Shaping a nanobody interface against a DUF2313 domain-containing protein

The target, a DUF2313 domain-containing protein, had this sequence: MHQVYVDIIVDAIIEQYQTEENFYSAYQIQAADWQAWKEGQFGLDNEVMQKIKNLFTDYEWMLTQKILRQTILFPEKRNLAVSEYKRLKTTIAKKWLQSDLGVVELIPNNKQEQEIAAGYIDLKVTLAYGEWGFDDIITFRLPATIQRQLEGSKVELLDWVNENLMDTYVGE

The starting nanobody had this sequence: QLQLVESGGGLVQAGGSMRLSCAASRNIIDYIMGWHRQAPGKQRELVAKIKFDRTSYADSVKGRFTISRDNTKNTVYLQMNSLKVEDTAVYYCAAIELGSPEKYWGQGTQVTVSS

The target site combined a helical surface bearing Asp58, Tyr59 and Met62 with an aromatic loop bearing Tyr129, Trp132 and Phe134, followed by Asp136 on a strand. All three of the binder's complementarity-determining regions (CDRs) reached it. Residues are numbered sequentially along each chain, not by an antibody scheme. All structures and binding effects described here were computed, not measured.

Round 1 introduced p.Leu98Pro into CDR3 and was predicted to stabilize the complex. Proline lay against target Tyr59 and Met62, as leucine had. Binder Lys49 gained a hydrogen bond to the backbone of target Glu131, while binder Asp30 and Lys51 lost salt bridges to target Lys66 and Asp58, respectively. Proline's restricted backbone may have helped hold the loop in shape. This variant became the current lead.

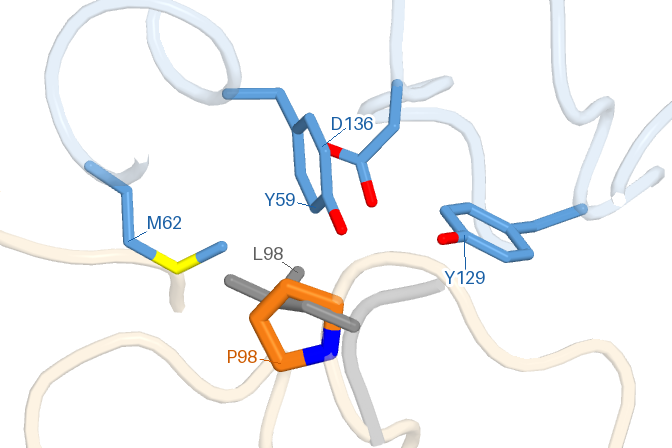
The p.Leu98Pro substitution, with the old side chain gray, the new one orange, and target Tyr59, Met62, Tyr129 and Asp136 blue. The close-ups each come from a single predicted structure, whose polar contacts are dashed; the discussion ignores those that don't recur across predictions.

In round 2, p.Gly99Tyr in CDR3 was predicted to destabilize the complex. The glycine backbone had hydrogen-bonded to target Trp96, Tyr129 and Asp136, whereas tyrosine rested against target Lys95, Trp96 and Leu127. The added packing apparently could not replace the close approach that glycine allowed.

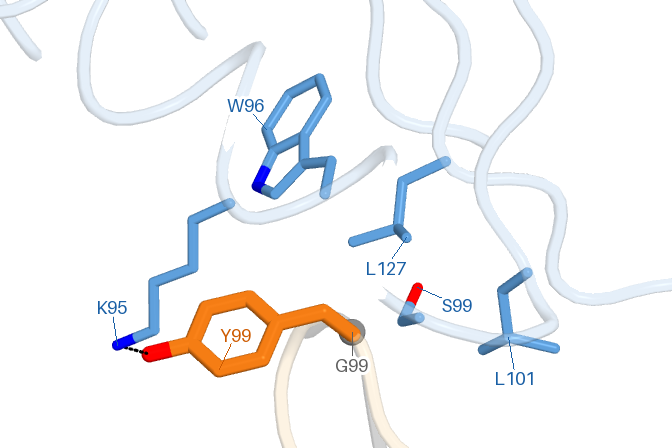
An overlay for p.Gly99Tyr near target Lys95, Trp96 and Leu127.

Round 3 combined p.Asp30Met + p.Pro101Val + p.Lys103Phe, with predicted destabilization. In CDR1, binder residue 30 still met target Met62, and in CDR3, residues 101 and 103 still met target Leu101 and Trp132. These unchanged contacts did not explain the result.

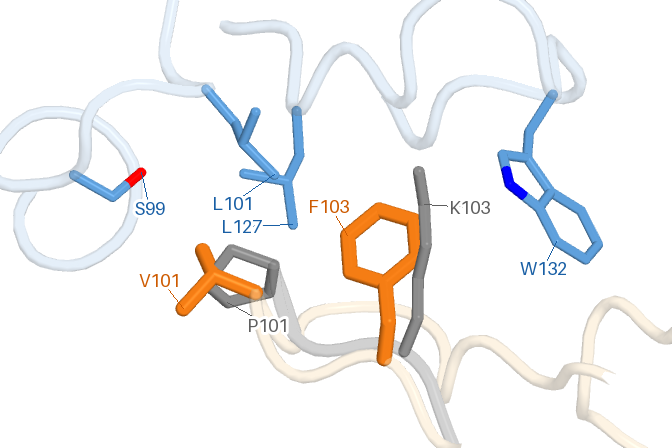
The p.Pro101Val + p.Lys103Phe substitutions beside target Leu101 and Trp132.

Round 4, p.Phe52Tyr + p.Ala95Leu + p.Gly99Arg, was predicted to destabilize the complex greatly. No reliable binding arrangement emerged. Binder Phe52 in CDR2 and Ala95 in CDR3 had only grazed the target, while Gly99 had supplied backbone hydrogen bonds. Crowding by arginine was plausible, but its effect was not isolated.

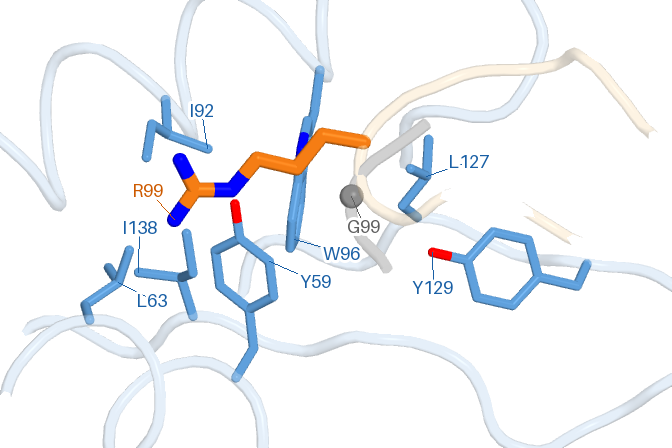
The p.Gly99Arg substitution laid onto the earlier pose, among target Tyr59, Trp96, Leu127 and Tyr129.

In round 5, p.Asp30Trp + p.Lys51Arg was predicted to stabilize the complex. Binder Asp30 had touched target Met62, and the broader tryptophan covered target Trp61, Met62 and Gln65. In CDR2, arginine preserved lysine's packing against target Phe134 and salt bridge to Asp136, and added a hydrogen bond to the Phe134 backbone. Either substitution could have supplied the benefit, and both entered the current lead.

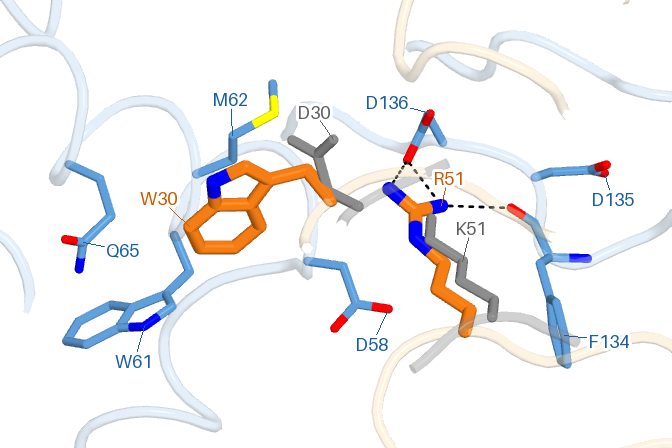
The p.Asp30Trp + p.Lys51Arg substitutions with target Trp61, Met62, Gln65, Phe134 and Asp136.

Round 6 tested p.Asp53Glu + p.Ile96Pro and gave a large predicted destabilization. Neither acidic residue at CDR2 position 53 held a steady contact, and proline in CDR3 kept isoleucine's partners, target Tyr129 and Trp132. However, binder Pro98 left target Tyr59, and binder Gly99 lost its hydrogen bond to target Asp136, suggesting that CDR3 had settled differently.

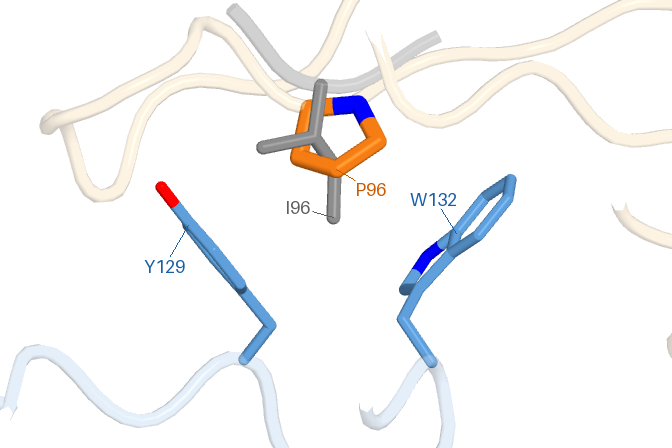
The p.Ile96Pro substitution beside target Tyr129 and Trp132.

The substitutions of round 7, p.Lys49Gln + p.Ala94Lys + p.Ile96Leu, were predicted to destabilize the complex. The hydrogen bond from CDR2 residue 49 moved from the backbone of target Trp132 to that of Glu131, which also formed salt bridges with binder Lys94 and Lys103. Target Trp132 lost its packing with binder residues 36, 49, 94, 96 and 103 and met binder Leu46 and Ala58 instead. The new charge pairs seemingly did not repay the disruption around this ring.

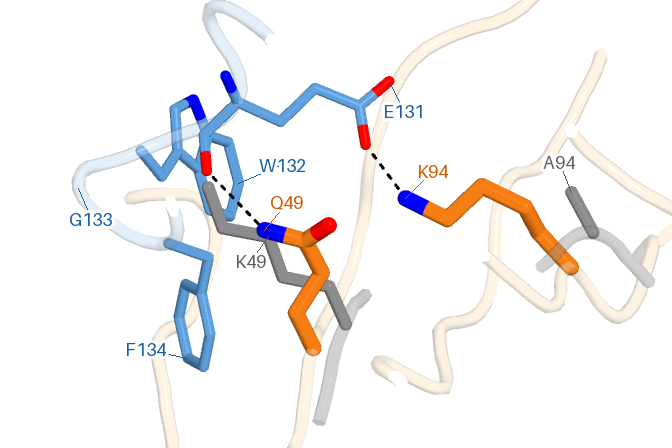
The p.Lys49Gln + p.Ala94Lys substitutions near target Glu131, Trp132 and Phe134.

Round 8 combined p.Arg51Lys + p.Ile96Pro + p.Lys103Glu and was predicted to stabilize the complex. The restored binder Lys51 kept arginine's contacts and added a hydrogen bond to target Tyr129. Binder Pro96 stayed against target Tyr129 and Trp132, and binder Glu103 hydrogen-bonded to Trp132 where lysine had only packed. The pose shifted, bringing binder Ile29 onto target Met62 and binder Trp30 onto target Tyr59 and Leu63. All three substitutions entered the current lead. The contrast with round 6 suggested that the outcome with proline depended on the accompanying changes.

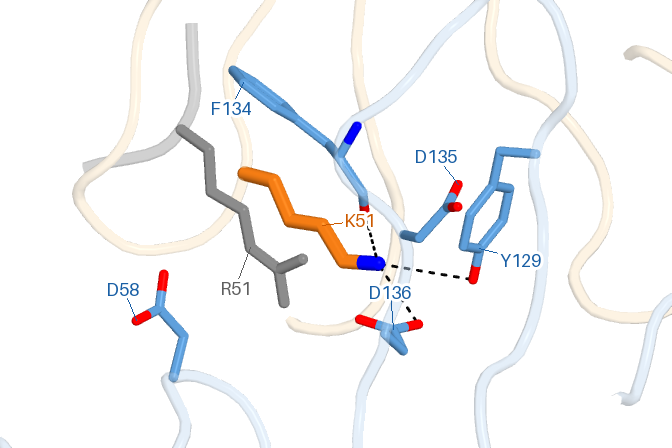
The p.Arg51Lys substitution with target Tyr129, Phe134 and Asp136.

In round 9, p.Ala95Met + p.Gly99Tyr + p.Ser100Gly in CDR3 was predicted to destabilize the complex severely. Binder residues 95 and 100 remained peripheral, tyrosine again reached target Lys95, Trp96 and Leu127, and binder Lys51 lost its bond to target Tyr129. Binder Gly99 had only brushed the target in this lead, so its value may have lain in its small size or backbone freedom.

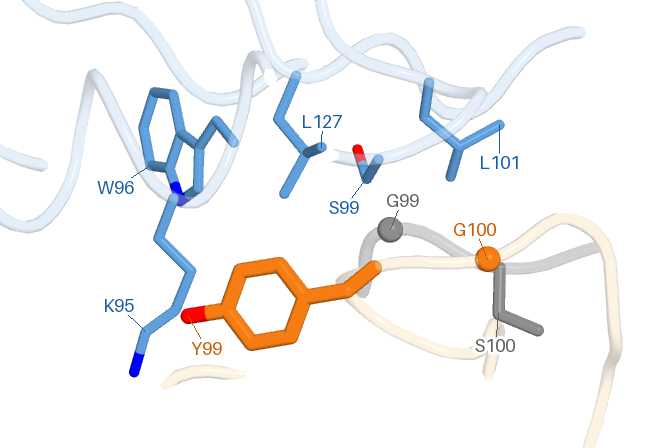
The p.Gly99Tyr + p.Ser100Gly substitutions near target Lys95, Trp96, Leu101 and Leu127.

Round 10 introduced p.Gly34Tyr into CDR1, and the predicted destabilization was large. Glycine had sat at the edge of target Trp132, and with tyrosine the binder could not be placed reliably. There was probably no room for another ring.

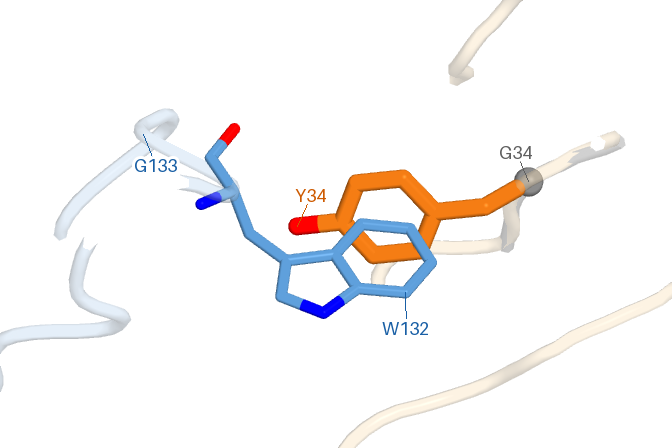
The p.Gly34Tyr substitution laid onto the earlier pose, beside target Trp132 and Gly133.

Round 11, p.Pro96Val, was predicted to destabilize the complex. Valine kept the CDR3 contacts with target Tyr129 and Trp132, but binder Ile29 left target Met62, and binder Trp30 exchanged target Tyr59 and Leu63 for Trp61. This partial reversal of round 8 suggested that proline helped set the binder's orientation.

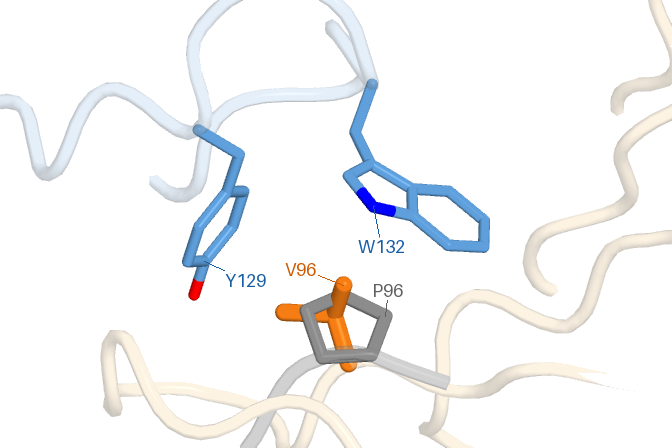
An overlay for p.Pro96Val with target Tyr129 and Trp132.

In round 12, p.Trp30Ser + p.Lys51Gly + p.Ser100Arg was predicted to destabilize the complex greatly. No dependable pose was found. The variant lacked both the CDR1 ring that had covered the target helix and the CDR2 lysine that had joined target Tyr129, Phe134 and Asp136. Those losses were likely causes, although arginine at the CDR3 periphery could have contributed.

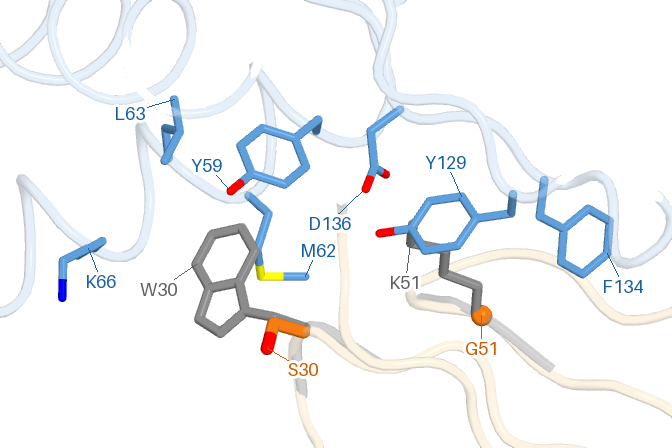
The p.Trp30Ser + p.Lys51Gly substitutions laid onto the earlier pose, near target Tyr59, Met62, Phe134 and Asp136.

Round 13 placed p.Pro98Ala + p.Ser100Ile in CDR3, with a large predicted destabilization. Proline had rested against target Tyr129, which alanine scarcely reached. Isoleucine, like serine, made little contact, and binder Lys51 lost its bond to target Tyr129. Reduced packing or a looser loop may have been responsible.

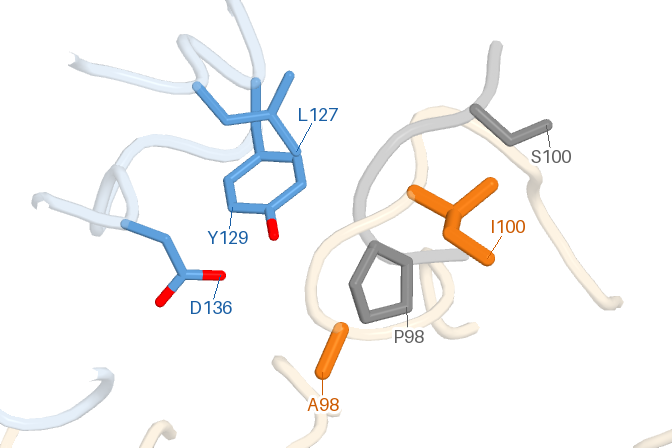
An overlay for p.Pro98Ala + p.Ser100Ile near target Leu127, Tyr129 and Asp136.

In round 14, p.Arg54Leu in CDR2 was predicted to destabilize the complex sharply. Leucine retained contact with target Phe134 but could not reproduce arginine's salt bridge to target Asp58. The bond from binder Lys51 to target Tyr129 also disappeared. This position appeared to need charge as well as a packing surface.

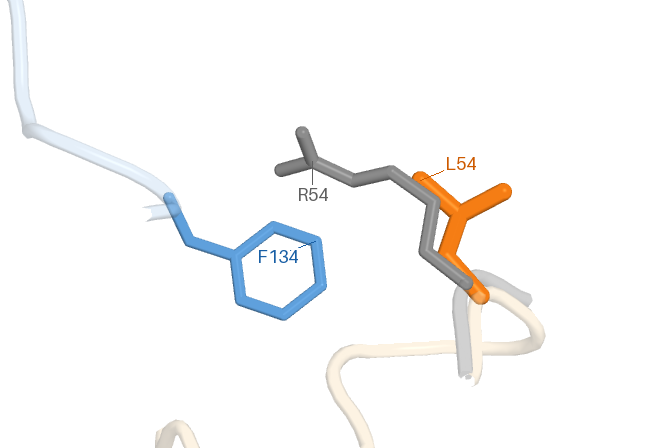
An overlay for p.Arg54Leu beside target Phe134.

Round 15, p.Trp30Leu + p.Ser100Val, was predicted to destabilize the complex. Tryptophan in CDR1 had spanned target Tyr59, Met62 and Leu63, whereas leucine reached only Met62 and was probably too small for the patch. Valine in CDR3, like serine, merely skirted target Leu101, and binder Lys51 again lost its bond to target Tyr129.

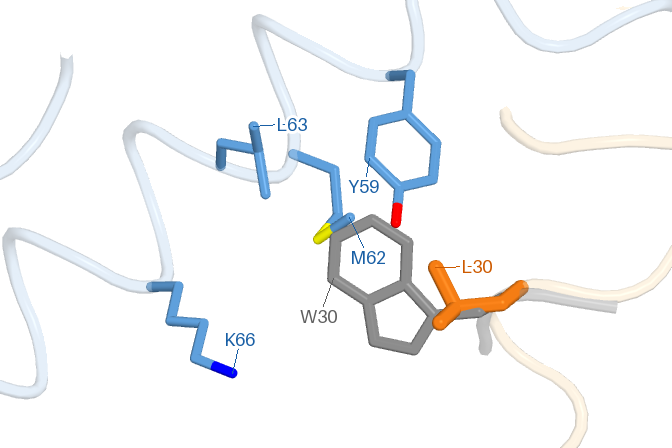
The p.Trp30Leu substitution against target Tyr59, Met62 and Leu63.

Round 16 paired p.Thr55Met + p.Ala95Met, in CDR2 and CDR3, and destabilization was predicted. The longer side chains still made only glancing contact with target Phe134 and Trp132, respectively. Binder Lys51 lost its bond to target Tyr129, perhaps through an indirect adjustment.

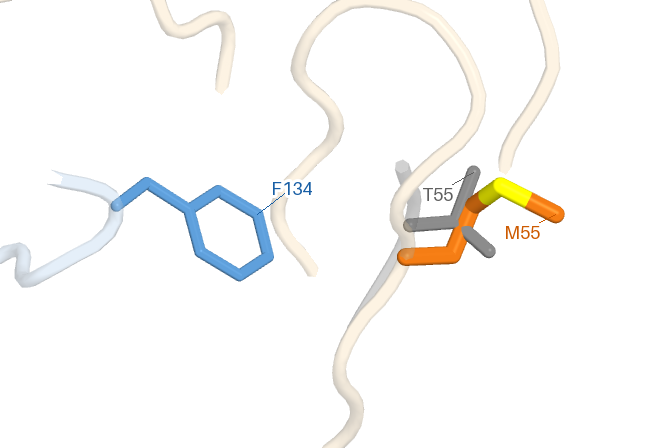
The p.Thr55Met substitution near target Phe134.

The best design was therefore the lead from round 8, carrying p.Asp30Trp + p.Ile96Pro + p.Leu98Pro + p.Lys103Glu. It was predicted to form a far more stable complex than the starting nanobody, with a confidently modelled interface.

Its sequence was: QLQLVESGGGLVQAGGSMRLSCAASRNIIWYIMGWHRQAPGKQRELVAKIKFDRTSYADSVKGRFTISRDNTKNTVYLQMNSLKVEDTAVYYCAAPEPGSPEEYWGQGTQVTVSS

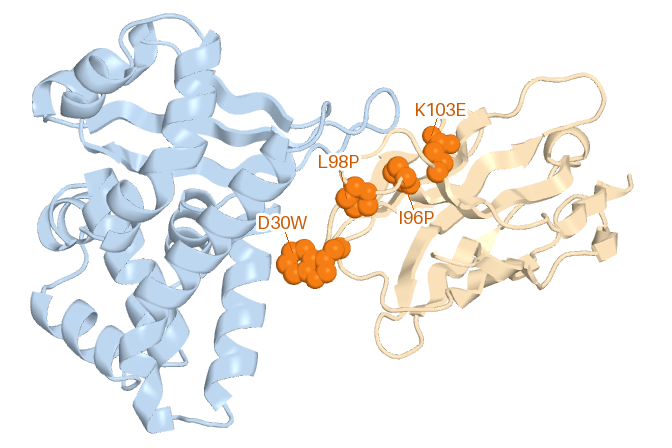
The whole final complex, with the target pale blue, the binder pale orange and side chains that differ from the start as orange spheres.

Overall, the predictions favored a binder that engaged both the target's helix and its aromatic loop. A broad aromatic side chain at binder position 30 covered target Tyr59, Met62 and Leu63, assisted by binder Ile29 and Phe52. Long, positive side chains at binder positions 51 and 54 paired with target Asp136 and Asp58 while lying against Phe134, and many disfavored variants lost the hydrogen bond from binder Lys51 to target Tyr129. Binder Ile32, His36, Ala94 and Pro96 surrounded target Trp132, with hydrogen bonds from binder Lys49 and Glu103. In this setting, CDR3 fared best with proline at 96 and 98 and glycine at 99. The predictions argued against bulky side chains at binder positions 34 and 99, loss of the charge at 54, and combinations that shrank residue 30 or traded the packing around target Trp132 for new salt bridges.